# Designing an antibody Fv against GlmS

The target was glutamine--fructose-6-phosphate aminotransferase (GlmS) from Sulfurisphaera tokodaii.

Target sequence, possibly a single domain: VIEEIKNAERVIVIGAGTSYHAGLYFSIELNRLGINSLPVIASEYYNVRSKKGDLVFAISQSGETIDVLQGIRMMRNSGAKIISLTNVIESAIARESDYKIYMRAGPEIGVAATKTFTTQLASILFILSVLKKENLKKMEK

Starting Fv, with heavy (H:) and light (L:) chains each numbered sequentially: VH: EVQLVQSGAEVKKPGATVKISCKVSGGTFSSYAIHWVQQAPGKGLEWMGLVDPEDGETIYNQKFKDKATITADKSTDTAYMELSSLRSEDTAVYFCARGTYSGYTAPDYFDYWGQGTLVTVSS VL: DIQMTQSPSSVSASVGDRVTITCKASQGIDSYVAWYQQKPGKAPKLLIYAADSLQSGVPSRFSGSGSGTDFTLTISSLQPEDFATYYCQQYDSYTFGGGTKVEIK

Here is the predicted structure of the unmutated complex.
């Protein structure tokens, strides 16, 4: 997952409601790290023309958010790759993604007891911490 | 398992109207646009238009705008195409095909196809 | 109005041969190209989408390449069941190439 984010020409981050706000934060921090990123409100997915080389980061606690599901379906039409951040194994969004991050440790990173904004942020902060650590190592050289 | 099952072959006289059905099973009907494609005998494929089953909006290929009327019925999970004022050059196989999402503003390809409906227009 | 010029119109090849089919778009269409296989009396079957992405269930001997205006479908080792007509489709505004009939010698 980290290598896919680093190698993407653009990271499109799609989410609805509070997941959009978590995605907005992620997108801002990716841009600060020099990774081109675009936050997308899921209900407005049709305003985005995806391209080959895009990586779509789909945030949905349930993995069943309709607007997110339709958005990733549309964006796949260009050959964009899909990463899902969900809390439900075998959800529709997870099944239709190329890479899956669960809100639990490792591929199942997350707090097992909750489906909250905090769990989404914790997962995002972990990803950002790995990217920031790699960036600092690069600067030391 | 997604299936598109079309109505059977039709033989019509010039000037007649035909209505072809396309019943979709194995998925959420309103989540996917339905497209129609013509294949004249011994010829290639030509896109005719689409319907968004969620709201009934249609987009037509200009060539077929005055020939075809495409509709969708969410209550029966069925799309329809009506061909009016039939002429001998309308003799073809007509396919319905499913897009990958319910909208029409973004590029889309067809992952599932109906079996085709032969319409023969003879005097 | 985007035209897709497909070539060749037919090819005669032996089992095991490498077959290459090309499509050229009249203007840039990014990677919005699909390839379909059609056998006589049957509906088209999706092989490739997004120029080079293999549809689930399609044998790996099929591959696609290209971007912009020039696109290629390749069958790496032709099999008897690959006897069919192949169509490219640009799906920015939905036009098909003229088709390529693959005949086994």
């Amino acid at each position: 997952v980290i290598e896919e984010i680093k190698n993407a020409e653009r990271v499109i981050v799609i989410g609805a409601g509070t997941s959009y706000h978590a995605g907005l934060y992620f997108s801002i921090e990716l841009n600060r790290l020099g990774i081109n990123s675009l936050p997308v409100i899921a209900s407005e997915y049709y305003n985005v023309r995806s391209k080959k080389g895009d990586l779509v980061f789909a945030i949905s606690q349930s993995g069943e958010t309709i607007d997110v599901l339709q958005g990733i379906r549309m964006m796949r039409n260009s050959g964009a790759k899909i990463i899902s951040l969900t809390n439900v194994i075998e959800s529709a969004i997870a099944r239709e993604s190329d890479y899956k991050i669960y809100m639990r440790a490792g591929p199942e990173i997350g707090v097992a007891a909750t489906k909250t904004f905090t769990t989404q942020l914790a997962s995002i902060l972990f990803i950002l911490s790995v990217l920031k650590k790699e960036n600092l190592k690069k600067m030391e050289k | 398992e997604v299936q598109l099952v079309q109505s059977g072959a039709e033989v019509k006289k010039p000037g007649a109207t035909v209505k072809i059905s396309c019943k979709v099973s194995g998925g959420t009907f309103s989540s996917y646009a339905i497209h129609w494609v013509q294949q004249a005998p011994g010829k290639g494929l030509e896109w005719m238009g689409l319907v968004d089953p969620e709201d009934g909006e249609t987009i037509y290929n200009q060539k077929f705008k005055d020939k075809a009327t495409i509709t969708a019925d969410k209550s029966t999970d069925t799309a329809y195409m009506e061909l009016s004022s039939l002429r001998s050059e309308d003799t073809a196989v007509y396919f319905c095909a499913r897009g990958t999402y319910s909208g029409y503003t973004a590029p889309d390809y067809f992952d599932y196809w109906g079996q085709g409906t032969l319409v023969t227009v003879s005097s | 109005d985007i035209q897709m010029t497909q070539s060749p119109s037919s090819v005669s090849a032996s089992v095991g041969d490498r077959v290459t089919i090309t499509c050229k778009a009249s203007q840039g269409i990014d990677s919005y190209v699909a390839w379909y296989q059609q056998k006589p009396g049957k509906a088209p079957k999706l092989l490739i989408y997004a120029a080079d992405s293999l549809q689930s269930g399609v044998p790996s001997r099929f591959s696609g390449s290209g971007s912009g205006t020039d696109f290629t479908l390749t069958i790496s080792s032709l099999q008897p069941e690959d006897f069919a007509t192949y169509y490219c489709q640009q799906y920015d505004s939905y036009t098909f190439g003229g088709g390529t009939k693959v005949e086994i010698k």

All structures and effects on binding below were computed predictions, plausible but not measured.

## 1. H:E57→S

Predicted binding after H:E57→S moved downward relative to the starting design. Neither glutamate nor serine at this CDR-H2 position made steady contact with the target. Elsewhere, H:Y101 and H:S102 gained contacts with target R73 and Q70, while L:Y32 lost its packing against target N77 and L:A50 its backbone hydrogen bond to target K52. The light-chain losses may have mattered, but nothing local explained the decline.

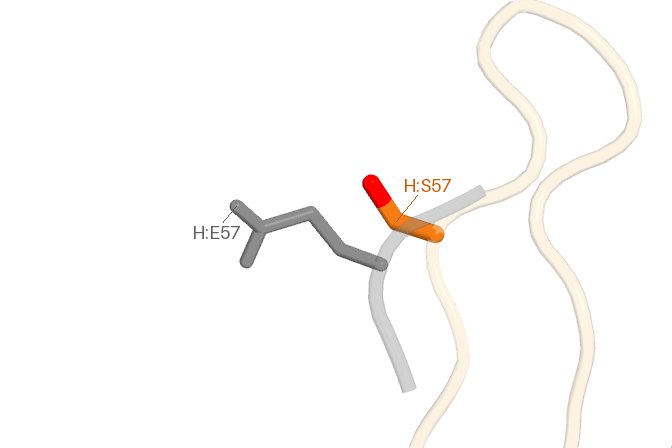
H:E57→S, old side chain gray and new orange, with no target residue (blue in other close-ups) near enough to draw. In every panel, a dashed line is a polar contact in that particular model; the text goes by what most predictions agree on, which may be fewer bonds.

## 2. H:T28→E + L:G28→D + L:S53→D

The H:T28→E + L:G28→D + L:S53→D variant was predicted to bind about as tightly as the starting design. In CDR-L2, L:D53 turned a glancing contact with target K52 into a salt bridge. In the CDR1 loops, H:E28 only grazed target R73 and L:D28 found no partner. Exposed salt bridges often barely repay the cost of displacing water, which may have applied here.

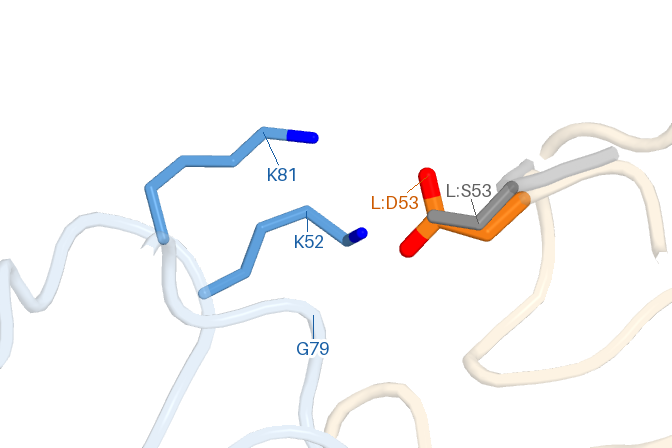
L:S53→D with target K52, G79 and K81.

## 3. H:Y101→N + L:Y32→Q + L:A50→L

After H:Y101→N + L:Y32→Q + L:A50→L, the binder was expected to hold on far more loosely than the starting design, and it could not be placed reliably. H:Y101 in CDR-H3 had rested against target Y45 and M74. L:Y32 had packed against target R49, N77 and S78 and hydrogen-bonded to the S50 backbone, while L:A50 had contacted target K52 and S78. Small amides probably could not replace the broad rings, and leucine may have crowded its site, but the effects could not be separated.

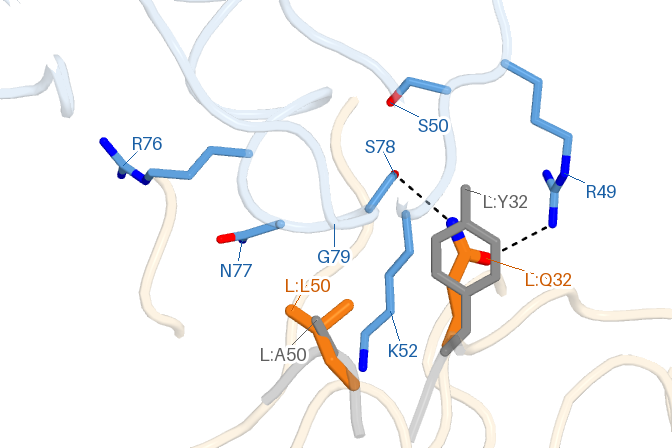
L:A50→L and L:Y32→Q with target residues including R49, K52, N77 and S78.

## 4. H:I59→S + L:S93→D

With H:I59→S + L:S93→D, modelled binding moved neither up nor down from the starting design. Neither position, in CDR-H2 and CDR-L3 respectively, engaged the target steadily before or after. New contacts from H:Y101 to target R73 and H:S102 to target Q70 came with no net benefit.

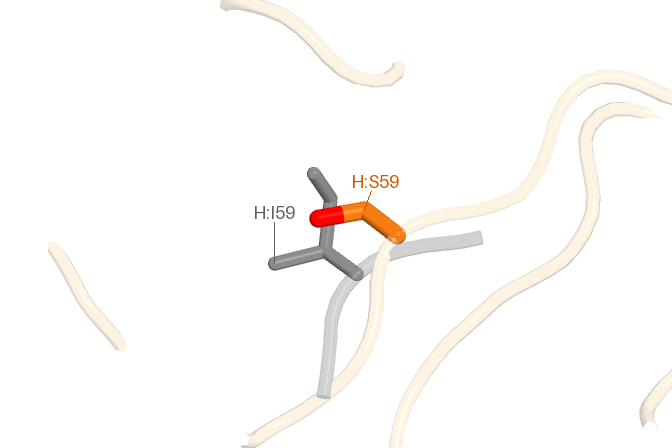
H:I59→S, with no target residue near enough to draw.

## 5. H:I59→S

The H:I59→S variant was predicted to bind slightly more tightly than the starting design and became the best design so far. The serine had no steady target partner, so contacts did not explain the gain. Comparison with variant 4 suggested that L:S93→D had offset this small benefit.

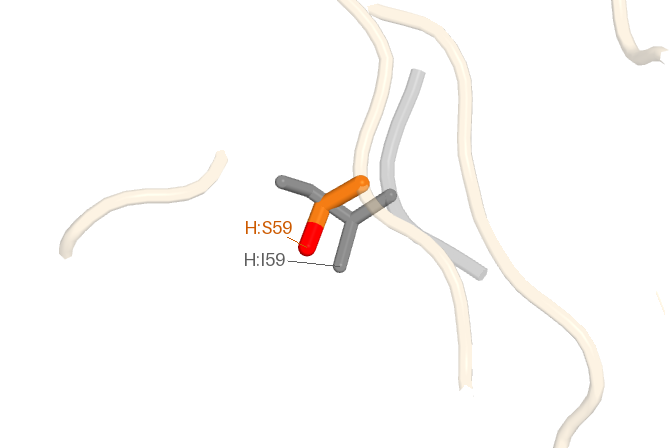
H:I59→S, without any nearby target residue.

## 6. H:E54→S + H:A106→S

After H:E54→S + H:A106→S, the binder was expected to hold on about as tightly as the best design so far. H:54 in CDR-H2 made no steady contact either way. In CDR-H3, the polar serine gave up alanine's packing against target M74, and H:Y101 and H:S102 lost contact with target Y45. These losses were apparently cheap or compensated. The pair was not kept.

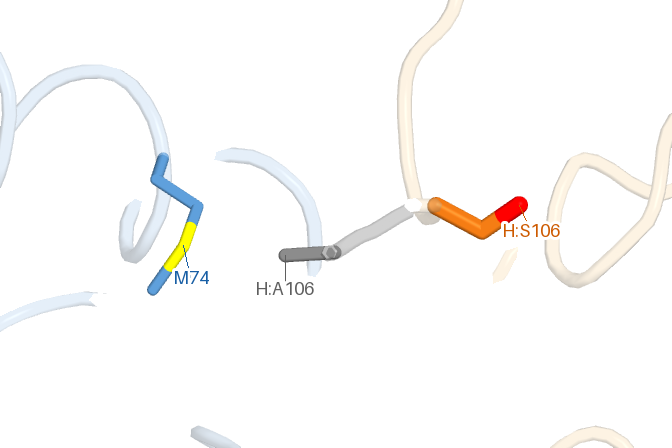
H:A106→S with target M74.

## 7. H:T105→R + H:A106→I

Computed binding after H:T105→R + H:A106→I fell below that of the best design so far. Both larger CDR-H3 side chains packed against target Y46, H:I106 retained target M74, and L:S31 reached target K52. However, H:Y101 lost target Y45 and M74, and H:S102 lost its backbone hydrogen bond to that same Y45. The added bulk may have displaced the loop from a better fit.

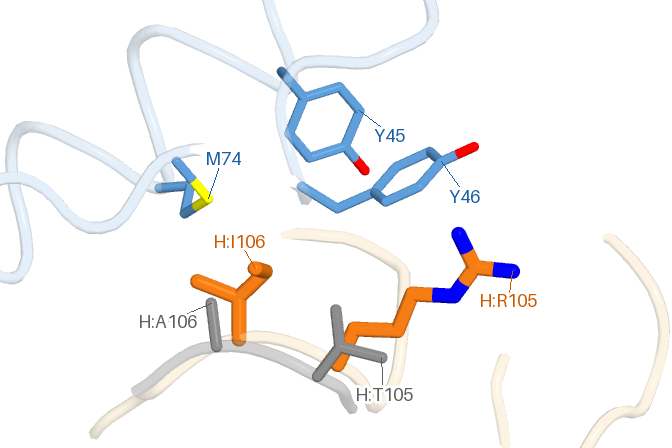
H:T105→R and H:A106→I with target Y45, Y46 and M74.

## 8. H:E57→S + L:S53→D

The H:E57→S + L:S53→D variant was predicted to bind about as tightly as the best design so far and was set aside. L:D53 again paired with target K52, and L:S31 packed against that lysine, while H:S102 lost its bond to target Y45. H:S57 had no steady contact. As in variant 2, the extra salt bridge came without an overall gain.

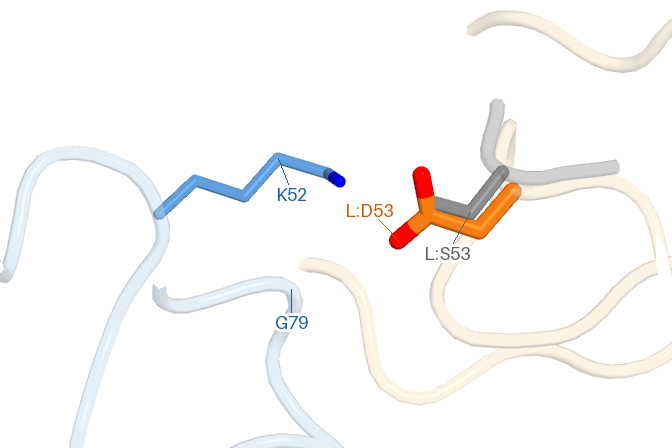
L:S53→D with target K52 and G79.

## 9. H:D55→G + H:E57→S

After H:D55→G + H:E57→S, the modelled grip roughly matched that of the best design so far, which stayed unchanged. Neither CDR-H2 position engaged the target. Elsewhere, H:P107 replaced H:A106 against target M74, H:S102 traded a hydrogen bond to target Y45 for one to Q70, and H:Y32 lost its bond to target R73. These shifts may have balanced out.

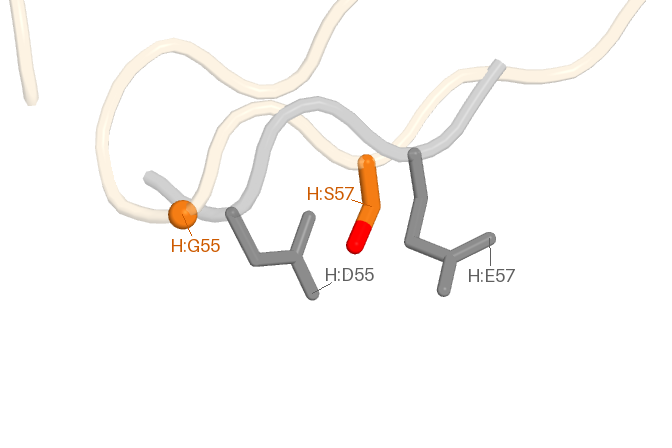
H:D55→G and H:E57→S, with no target residue near enough to draw.

## 10. H:L50→R + H:V51→I + H:E54→S + L:S53→D

With H:L50→R + H:V51→I + H:E54→S + L:S53→D, predicted binding rose above that of the best design so far, and all four mutations were carried forward. Only L:D53 contacted the target steadily, through its salt bridge to K52. In CDR-H3, H:S102, H:Y104 and H:P107 gained target Q70, Y46 and M74 respectively, while H:Y101 and H:S102 lost target Y45 and H:A106 lost target M74. Since L:D53 had twice accompanied no gain, the CDR-H2 mutations may have helped indirectly, though none was isolated.

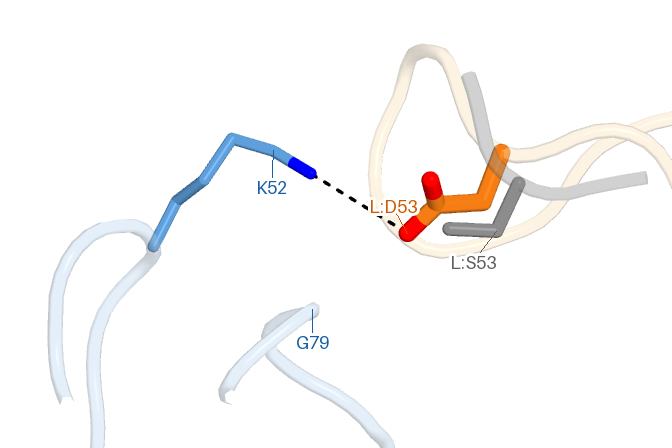
L:S53→D beside target K52 and G79.

## 11. H:G103→L + L:Y32→K + L:D52→W

The H:G103→L + L:Y32→K + L:D52→W variant was predicted to bind far less tightly than the best design so far, with no trustworthy binding geometry. H:G103 had brushed target Y45 and Q70, where leucine may not have fitted. L:Y32→K replaced a well-packed ring with a positive charge near target R49, and L:D52→W removed a salt bridge to target K52. Any of these could have contributed.

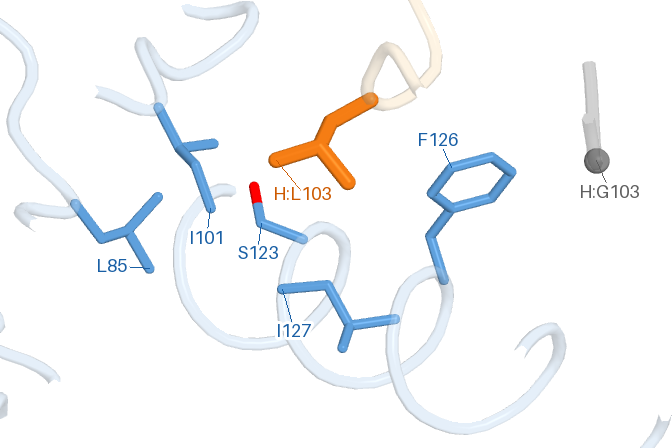
H:G103→L, with the old binder laid onto the new pose, near target L85, I101, S123, F126 and I127.

## 12. L:S31→T + L:Y49→Q + L:A50→S

After L:S31→T + L:Y49→Q + L:A50→S, the binder was expected to hold on about as tightly as the best design so far. L:T31 in CDR-L1 firmed up faint contacts with target K52 and S78. L:S50 kept the backbone bond to target K52 and exchanged packing on S78 for hydrogen bonds to the target's N77 and G79 backbone. Framework position L:49 lost a marginal contact with target R76, and H:Y101 regained target Y45. The new hydrogen bonds perhaps only replaced bonds to water, and the mutations were not kept.

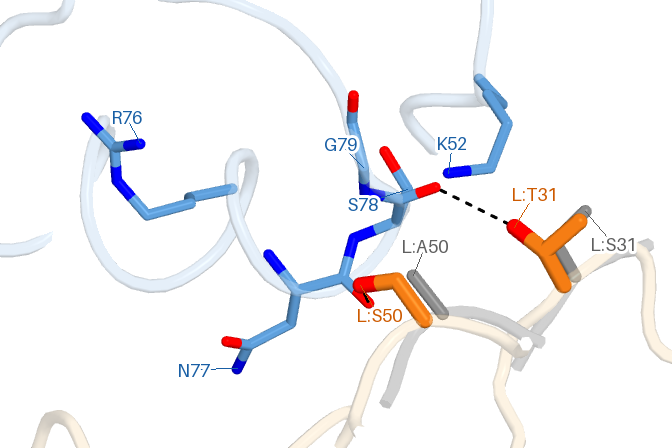
L:A50→S and L:S31→T with target K52, R76, N77, S78 and G79.

## 13. H:D52→N + H:D55→G + H:E57→S + L:D53→S

Computed binding after H:D52→N + H:D55→G + H:E57→S + L:D53→S edged slightly above that of the best design so far, and the set was kept. It removed three CDR-H2 acids that had no steady target contact, along with the L:53 salt bridge to target K52. H:Y101 recovered its packing against target Y45, and the backbones of H:S102 and H:G103 bonded to target Q70 and Y45 respectively. A better-seated CDR-H3 may have outweighed the lost bridge.

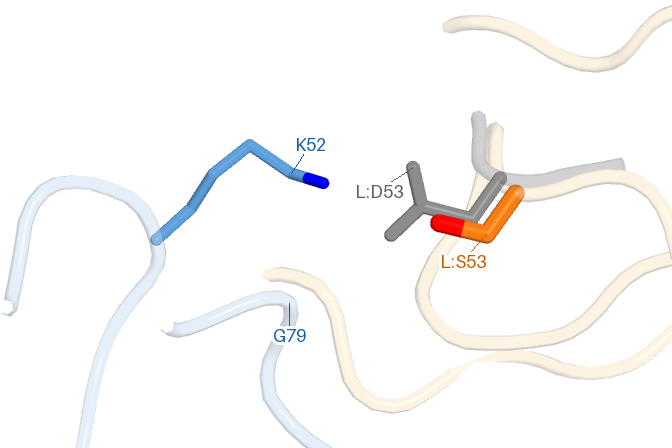
L:D53→S with target K52 and G79.

## 14. H:S59→Y + H:A106→S

The H:S59→Y + H:A106→S variant was predicted to bind slightly less tightly than the best design so far and was dropped. H:106 lost a faint contact with target M74, and H:59 had no steady contact either way. A mild preference for a small residue at H:59 would fit variant 5, but neither mutation was isolated.

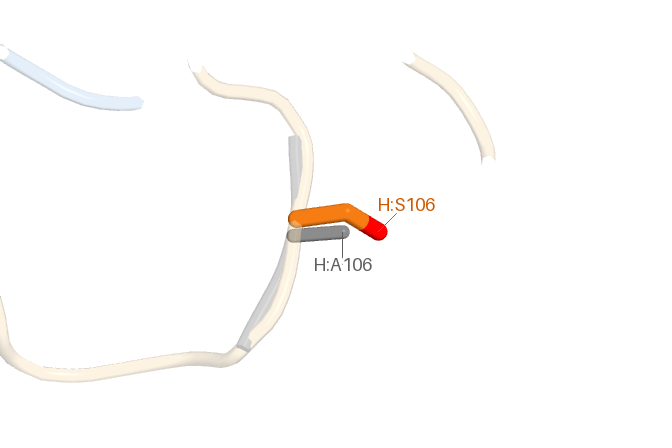
H:A106→S, with no target residue near enough to draw.

## The final design and what the target favored

Variant 13 was the overall best: VH: EVQLVQSGAEVKKPGATVKISCKVSGGTFSSYAIHWVQQAPGKGLEWMGRINPSGGSTSYNQKFKDKATITADKSTDTAYMELSSLRSEDTAVYFCARGTYSGYTAPDYFDYWGQGTLVTVSS VL: DIQMTQSPSSVSASVGDRVTITCKASQGIDSYVAWYQQKPGKAPKLLIYAADSLQSGVPSRFSGSGSGTDFTLTISSLQPEDFATYYCQQYDSYTFGGGTKVEIK

It was predicted to bind far better than the start, with a moderately confident interface. It carried H:L50→R + H:V51→I + H:D52→N + H:E54→S + H:D55→G + H:E57→S + H:I59→S and the original light chain. All these mutations lay in CDR-H2 without steady target contact, so their benefit was presumably indirect.

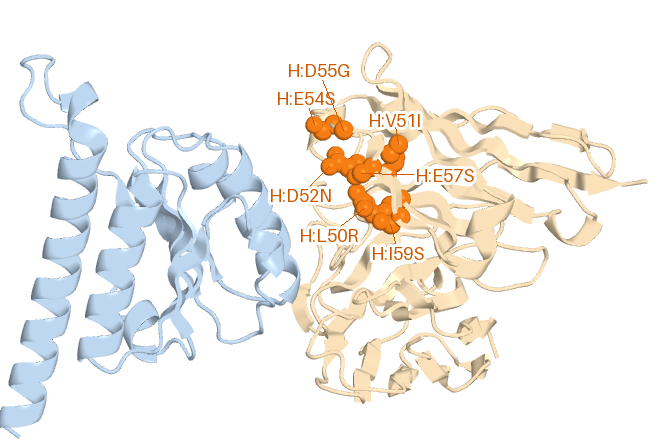
The final complex, target pale blue and binder pale orange, with side chains that differ from the start as orange spheres.

The predictions favored aromatic packing surrounded by polar partners. H:Y101, H:Y104 and H:P107 covered the target's Y45, Y46 and M74 patch, H:Y32 met target R73, and small H:S102 and H:G103 bonded to target Q70. H:T100, H:Y109, L:Y32 and L:Y91 surrounded target N77. Acidic L:D30 and L:D92 paired with target R49, and L:D52 with target K52. Many of these positions were never varied, so their importance rested on modelled contacts alone.

The predictions also favored small residues at L:50 and H:106, and a less acidic CDR-H2, although removing acids helped only in certain combinations. They disfavored the sets that added bulk to CDR-H3 or replaced the interface tyrosines H:Y101 and L:Y32, and they gave no reliable reward for extra salt bridges or hydrogen bonds around target K52.